The target was a DUF6894 domain-containing protein from Bradyrhizobium, possibly a single domain of it. The site in question combined hydrophobic side chains from strands and a helical stretch with neighbouring loops rich in aspartate and glutamate.

Target sequence: MVRYFFDIRDDTGLYADEEGLEFQTQREAEIEATQTLSGLARDLAAHEDRTDVAIEVRTDAGRVFQAALIFEPPTTKE

The binder was an antibody Fv, which started as: VH: QVQLVQSGAEVKKPGASVKVSCKASGYTITTSIINWVRQAPGQGLEWMGEIIPGRGGTYYDEKFQGRVTMTRDTSISTAYMELSRLRSDDTAVYYCARRRVVAFLTLDYWGQGTTVTVSS VL: DIQMTQSPSFLSASVGDRVTITCRASQSNGLSLAWYQQKPEKAPKRLIYKANKLDSGVPSRFSGSGSGTEFTLTISSLQPEDFATYYCQQYFNFRLTFGQGTKLEIK

The two are predicted to dock like this:
């Protein structure tokens, strides 16, 4: 079991996870980060807030991975 | 140790408003979503809505939309729920409860409850 | 909305009995279900989350099972302190809903 911390970053700041969650594998932590990101996307949509948001995942040994929702405006080429 | 401590009991007349406070300690309030749940005498639990203390975003159950306002003051680690145009059937115990933003888990810590009595 | 229906609404049992409370959802909520215990004049206390995971400090006589639309809370050997009302609650979406409750009385 390894403890993973799920920090949330958006355009208003970084919201550090002080408690963490324990998982046997990193794959489990990845699924959890995806589920957390899905919940945040729902909340952003409910407030018509179109901002980038990231879940930055770390352990005591340092950063492990991140998952993000990115709003990328259409590119105009000509 | 995580604690949610609520303001004291209130007695109100129909048509008035009530504002209940919920002070968090033992953790950083901006890492959670504060939910409000009420329970009328002899009845079950009824979810009212939630507030994200960091961003200030709110979502209310449709039953309370237009009458409830949820706010927070992160500098004193406190969330608030205000219910307006009170009716006798708003008599209930009002709870604040947290869920963590991370992990999308459900309500793990509850306040002690605030009794609001609405009587003519 | 995901409606949650508990059965039975009342349950009377003796110390040492095995009791089971059932919760049925109107739509699948996967494993996103919790069980709460509420004693008179107290706030609810979470016992189980993710359908079958015990919270810290909860006695091992409590267990949860199920997924999708049908869930159970089991107390394997009822104790006097288990007199309470029990609620299930879905959290599959942000609009949380609770079952109507099951009042457990000890004979």
């Amino acid at each position: 079991m390894v403890r993973y911390f799920f920090d949330i970053r958006d355009d208003t700041g970084l919201y550090a996870d002080e408690e963490g969650l324990e998982f046997q594998t990193q794959r489990e932590a990845e699924i959890e980060a995806t589920q957390t990101l899905s919940g945040l996307a729902r909340d952003l949509a409910a407030h018509e807030d179109r901002t980038d948001v990231a879940i930055e995942v770390r352990t005591d040994a340092g950063r492990v991975f991140q998952a993000a929702l990115i709003f990328e405006p259409p590119t105009t080429k000509e | 140790q995580v604690q949610l401590v609520q303001s004291g009991a209130e007695v109100k007349k129909p048509g008035a408003s009530v504002k209940v406070s919920c002070k968090a300690s033992g953790y950083t309030i901006t890492t959670s979503i504060i939910n409000w749940v009420r329970q009328a005498p002899g009845q079950g639990l009824e979810w009212m809505g939630e507030i994200i203390p960091g961003r200030g975003g709110t979502y209310y159950d449709e039953k309370f939309q237009g009458r409830v306002t949820m706010t927070r003051d992160t500098s004193i680690s406190t969330a608030y729920m205000e219910l307006s145009r009170l009716r006798s059937d708003d008599t209930a115990v009002y709870y604040c409860a947290r869920r963590r933003v991370v992990a999308f888990l459900t309500l793990d810590y509850w306040g002690q409850g605030t009794t609001v009595t609405v009587s003519s | 909305d995901i409606q949650m229906t508990q059965s039975p609404s009342f349950l009377s049992a003796s110390v040492g009995d095995r009791v089971t409370i059932t919760c049925r959802a109107s739509q699948s909520n996967g494993l996103s279900l919790a069980w709460y215990q509420q004693k008179p004049e107290k706030a609810p206390k979470r016992l189980i989350y993710k359908a079958n995971k015990l919270d810290s400090g909860v006695p091992s006589r409590f267990s949860g099972s199920g997924s999708g639309t049908e869930f159970t809370l089991t107390i394997s050997s009822l104790q006097p302190e288990d007199f309470a009302t029990y609620y299930c609650q879905q959290y599959f979406n942000f609009r949380l809903t609770f079952g109507q409750g099951t009042k457990l009385e000890i004979k």

Every structure and outcome described here was computed, and none was measured. HC and LC mark residues of the antibody's heavy and light chains, numbered sequentially along each chain, and residues without a prefix belong to the target.

In the starting model, CDR-H3 laid HC V101 against I8 and L40, HC V102 against F6, and HC F104 against G39 and R42. HC R98 and HC R100 faced the acidic loop around E19, while HC R55 in CDR-H2 paired with D10 and D49. The light chain met the helix through LC K50 and LC F94.

The first design, HC R98Y/HC R100K/LC F94E, ranked worse than the start. HC R98 had formed a salt bridge with E19, HC R100 had bridged D17 and E19, and LC F94 had rested on R42. The mutant could not be placed on the target with confidence, so its contacts were unknown. Removing arginines from beside an acidic loop was a plausible cause, but no single mutation could be blamed.

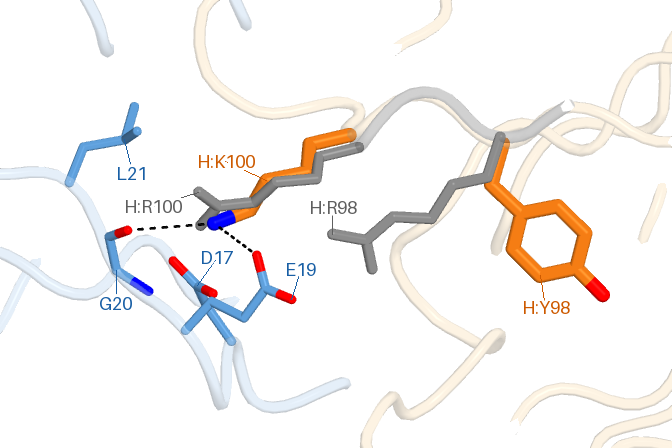
HC R98Y/R100K beside D17, E19, G20 and L21, with old side chains in gray, new ones in orange and target residues in blue. Dashes in these pictures mark polar contacts in a single prediction; the description keeps to bonds found in a majority of the models.

With LC F94A alone, predicted affinity rose, and this design became the running best. The phenylalanine in CDR-L3 had leaned on R42, whereas alanine only grazed D43 and A46. Elsewhere, HC E50 gained a hydrogen bond to H47, HC R55 packed against D10 and HC Y59 against A46, although HC A103 lost its packing with E32. Removing the bulky ring may have let CDR-H2 settle closer to the target.

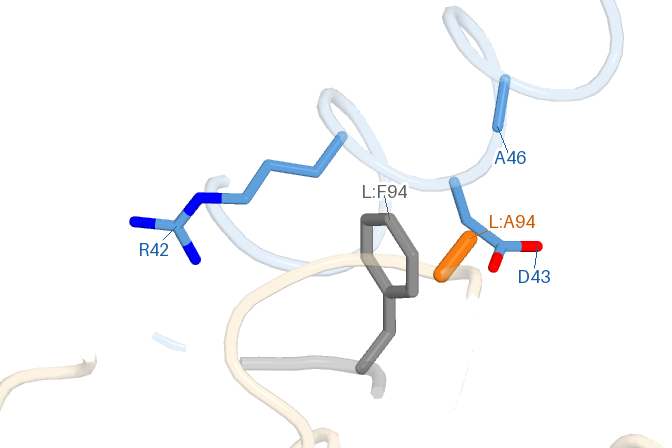
LC F94A with R42, D43 and A46.

Adding LC F92Y was predicted to be tolerated, with no real change in rank, and it was not kept. This CDR-L3 position went from a glancing contact with R42 to a hydrogen bond made through its own backbone. The bond did not use the new hydroxyl, which perhaps had little to offer here.

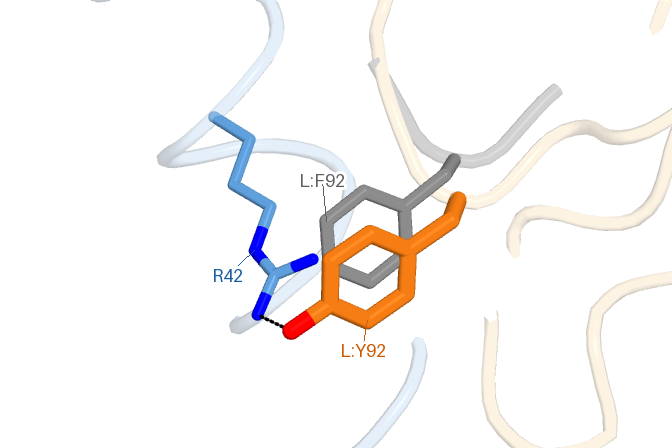
LC F92Y beside R42.

HC Y27T, in CDR-H1, also left predicted affinity about level and was set aside. Tyrosine had only brushed E19, and threonine hydrogen-bonded to it. However, HC T28 lost its hydrogen bond to E18, and HC R55 lost its packing and salt bridge with D10. The local gain seemed to be offset by these losses.

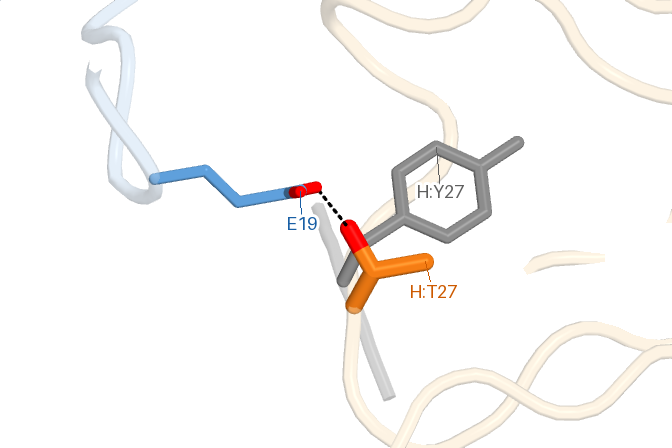
HC Y27T beside E19.

The design carrying LC K50Y was predicted to bind worse. This CDR-L2 lysine had paired with E32 in the starting model, but in the running best it merely skimmed Q35. Tyrosine made only marginal contact with E32 and Q35, while HC E50 lost its hydrogen bond to H47, HC I52 its packing on H47, and HC R55 its packing on T51. A ring here may have shifted the Fv enough to loosen CDR-H2.

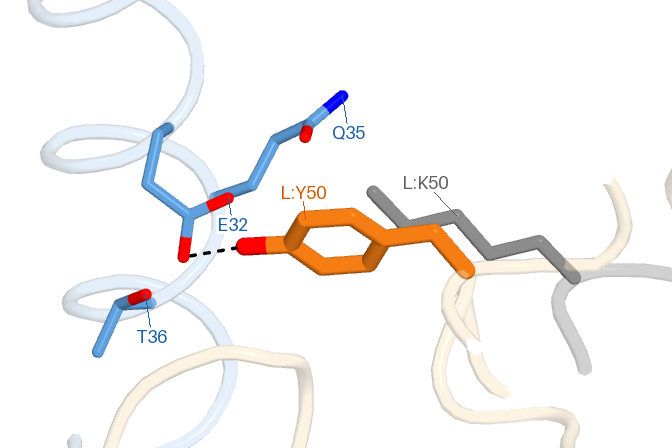
LC K50Y with E32, Q35 and T36.

Predicted affinity fell with HC R100S. The CDR-H3 arginine had formed salt bridges with D17 and E19, lain along E19 and donated a hydrogen bond to the backbone of G20. With serine, no reliable binding geometry emerged. A short, neutral side chain has neither the reach nor the charge for those interactions, which suggested that the arginine helped anchor the Fv on this loop.

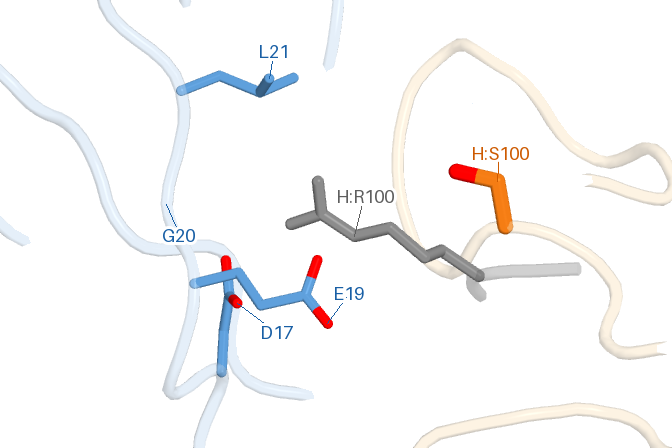
HC R100S with D17, E19, G20 and L21.

HC R55N ranked worse than the running best. Arginine had sat among D10, D11 and D49, forming salt bridges with them and packing against D10 and T51. Asparagine managed a hydrogen bond to D49, and renewed packing of HC A103 on E32 did not compensate. A neutral amide was evidently a poor substitute for a positive charge in this cluster of carboxylates.

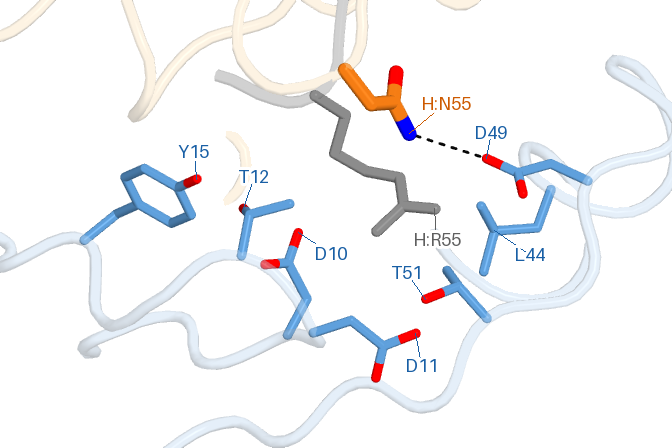
HC R55N with nearby target residues including D10, D11, D49 and T51.

The combination HC Y59L/LC L31D/LC F92Y was predicted to bind far better, and it joined LC F94A in the running best. In CDR-H2, HC L59 lay against A46 and H47, as the tyrosine had. LC position 31, in CDR-L1, had no persistent target contact as either leucine or aspartate, and LC Y92 again replaced a faint contact with a backbone hydrogen bond to R42. LC F92Y had been neutral alone, which pointed to the other mutations or to a joint effect. This design could not separate them, and its contacts did not explain so large a gain.

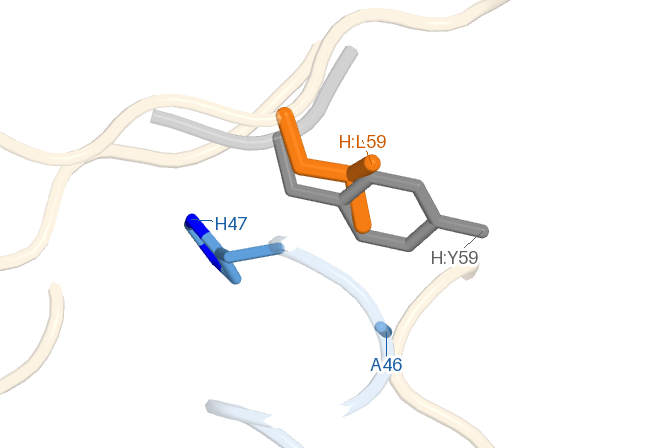
HC Y59L with A46 and H47.

On that background, HC I33R was predicted to be severely damaging. The CDR-H1 isoleucine had scarcely reached D43, and arginine formed a salt bridge with it. HC T28 also gained a backbone hydrogen bond to E18, and LC K50 engaged E32 and Q35. Against this, packing was lost between HC Y27 and E19, HC T31 and Y15, and HC R55 and T51. Accommodating a long, charged side chain probably cost more in fit and desolvation than the new polar contacts returned.

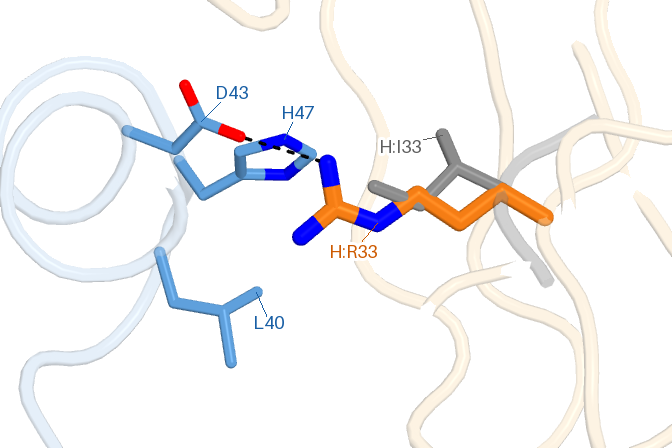
HC I33R with L40, D43 and H47.

HC T28N was predicted to be advantageous and was carried forward. Threonine had hydrogen-bonded to E18, whereas asparagine packed against E18 and hydrogen-bonded to the backbone of A16. The backbone of HC G54 also gained a hydrogen bond to Y15. The amide's extra reach appeared to tie CDR-H1 to the target's main chain, generally a less mobile partner than a glutamate side chain.

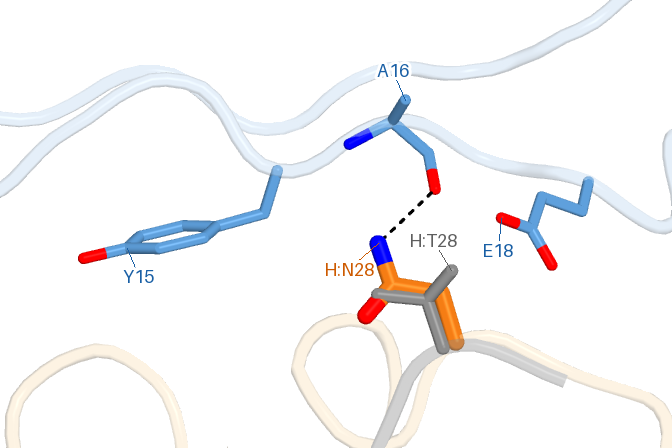
HC T28N with Y15, A16 and E18.

Further along CDR-H1, HC T31Q lowered predicted affinity. Threonine had packed against Y15. Glutamine instead hydrogen-bonded to the backbone of Y15 and extended over A16 and D17, and HC R55 lost a hydrogen bond to T51. The new contacts looked reasonable, so the cause was uncertain, though a compact side chain against the tyrosine may have been worth more than a flexible one that had to be ordered.

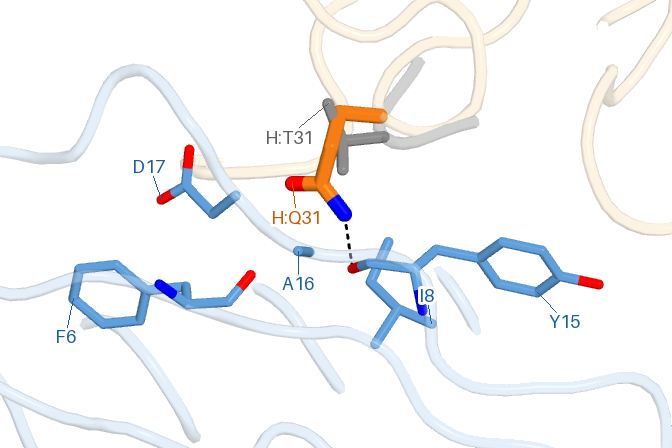
HC T31Q with F6, I8, Y15, A16 and D17.

The reversion HC L59Y ranked far worse. Both side chains rested on A46 and H47, and the only contact lost was the hydrogen bond from HC R55 to T51. Because this design isolated HC position 59, it argued that leucine had contributed substantially to the earlier triple mutation. Leucine may have fitted the helix better than the larger aromatic ring, although the contacts alone did not show why.

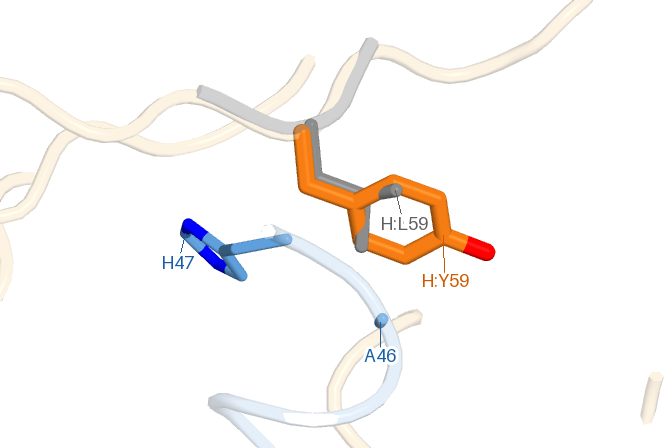
HC L59Y with A46 and H47.

With HC Y27L, predicted affinity fell sharply. In the running best the tyrosine now packed against E19, which leucine hardly touched. HC G54 lost its backbone hydrogen bond to Y15, and HC R55 lost its packing and salt bridge with D10. Threonine had been tolerated here earlier, but it had hydrogen-bonded to E19 and had replaced a less engaged tyrosine. Leucine offered neither a broad ring nor a hydroxyl, which could account for the difference.

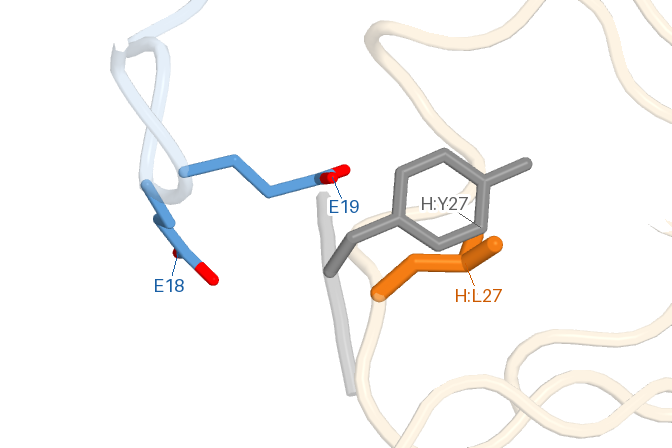
HC Y27L beside E18 and E19.

HC R55N, tried again on the current running best, was predicted to bind far worse. By now the arginine bridged D10, D11 and D49, packed against D10, T12 and T51, and hydrogen-bonded to T51. Asparagine retained only a faint contact with D49, and HC N28 lost its packing on E18. The penalty was larger than before, possibly because the arginine had become more closely enclosed by the target's loops.

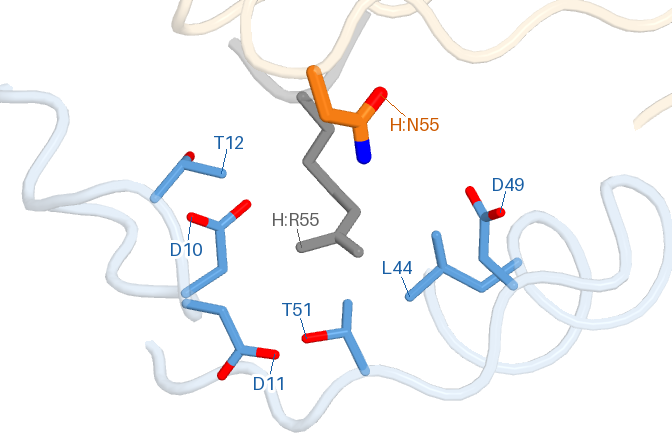
HC R55N with D10, D11, T12, L44, D49 and T51.

A large fall in predicted affinity followed HC L59I. Isoleucine still lay against A46 and H47, and, as with tyrosine, HC R55 lost its hydrogen bond to T51. Those contacts hardly explained the size of the effect. Since leucine and isoleucine are isomers of similar hydrophobicity, shape was the likely distinction, with neither a beta-branched side chain nor an aromatic ring fitting as leucine did.

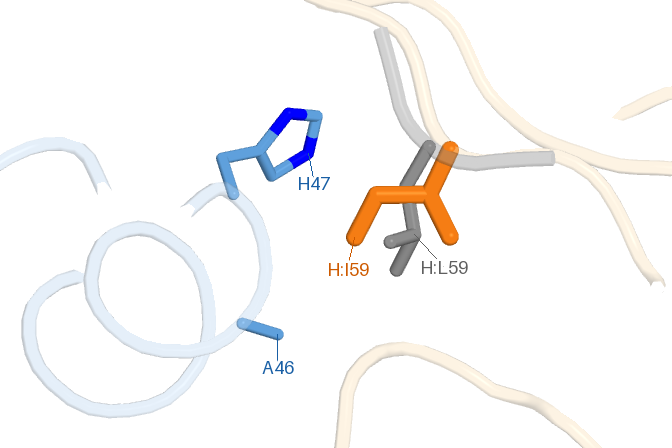
HC L59I with A46 and H47.

HC G57T ranked about the same as the running best and was not adopted. The CDR-H2 glycine had made little contact with H47. Threonine hydrogen-bonded to it through both backbone and side chain and packed against H47 and D49, gains perhaps balanced by the loss of glycine's conformational freedom. The hydrogen bond from HC R55 to T51 disappeared here too, a reason for caution in blaming other declines on that bond alone.

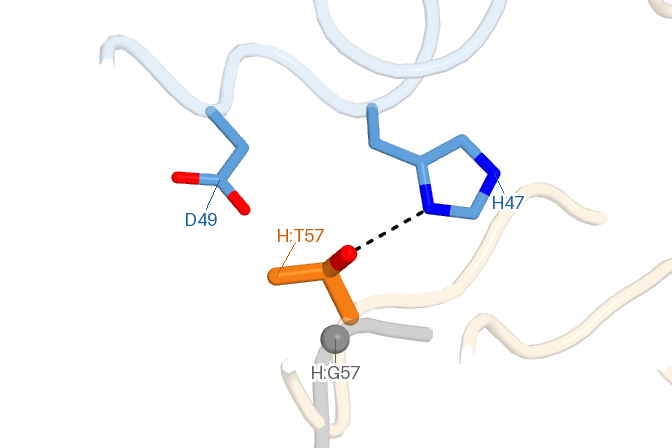
HC G57T with H47 and D49.

HC V101W, in CDR-H3, was predicted to be strongly damaging. Tryptophan packed against I8 and L40 just as valine had, but HC N28 lost its packing on E18, HC G54 its backbone hydrogen bond to Y15, and HC R55 its hydrogen bond to T51. The indole was probably too large for this patch between strand and helix, propping the other loops away from their partners.

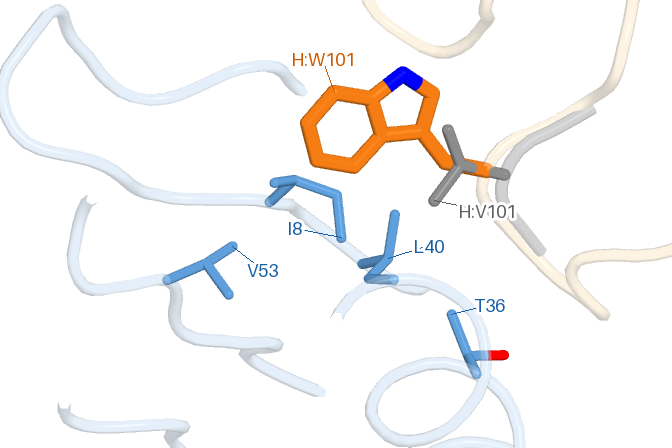
HC V101W with I8, T36, L40 and V53.

The best design overall was therefore HC T28N/Y59L with LC L31D/F92Y/F94A. It ranked far better than the start, and its interface was predicted with confidence.

Its sequence was: VH: QVQLVQSGAEVKKPGASVKVSCKASGYNITTSIINWVRQAPGQGLEWMGEIIPGRGGTLYDEKFQGRVTMTRDTSISTAYMELSRLRSDDTAVYYCARRRVVAFLTLDYWGQGTTVTVSS VL: DIQMTQSPSFLSASVGDRVTITCRASQSNGDSLAWYQQKPEKAPKRLIYKANKLDSGVPSRFSGSGSGTEFTLTISSLQPEDFATYYCQQYYNARLTFGQGTKLEIK

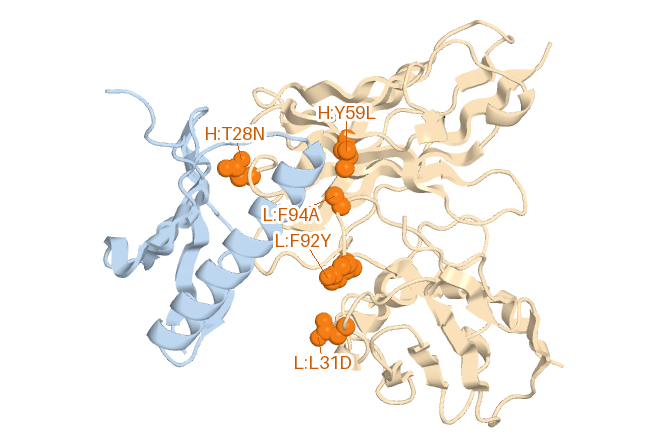
The whole final complex, with the target in pale blue, the binder in pale orange and side chains that differ from the start as orange spheres.

Taken together, the predictions favored a binder with a compact hydrophobic centre flanked by arginines reaching into the acidic loops. HC R55 served the cluster of D10, D11 and D49, and HC R100 served D17 and E19, with shorter, neutral replacements ranking worse at each. HC R98 and HC R99 added salt bridges to E19 and D43 respectively, though neither was tested alone. In the centre, valine was much preferred to tryptophan at HC position 101, against I8 and L40. Beside it, and never mutated, HC V102 covered F6 and L21 and HC F104 lay along the helix.

Around that centre, the models favored leucine at HC position 59 against A46 and H47, asparagine at HC position 28 to reach the backbone of A16, a side chain at HC position 27 able to pack on or hydrogen-bond to E19, and compact threonine at HC position 31 against Y15. They disfavored aromatic bulk at LC positions 50 and 94, where lysine and alanine respectively ranked better, and arginine at HC position 33 despite its salt bridge. An added polar contact was often not enough to raise predicted affinity, and the designs that advanced were ones that kept the heavy-chain loops seated on the target.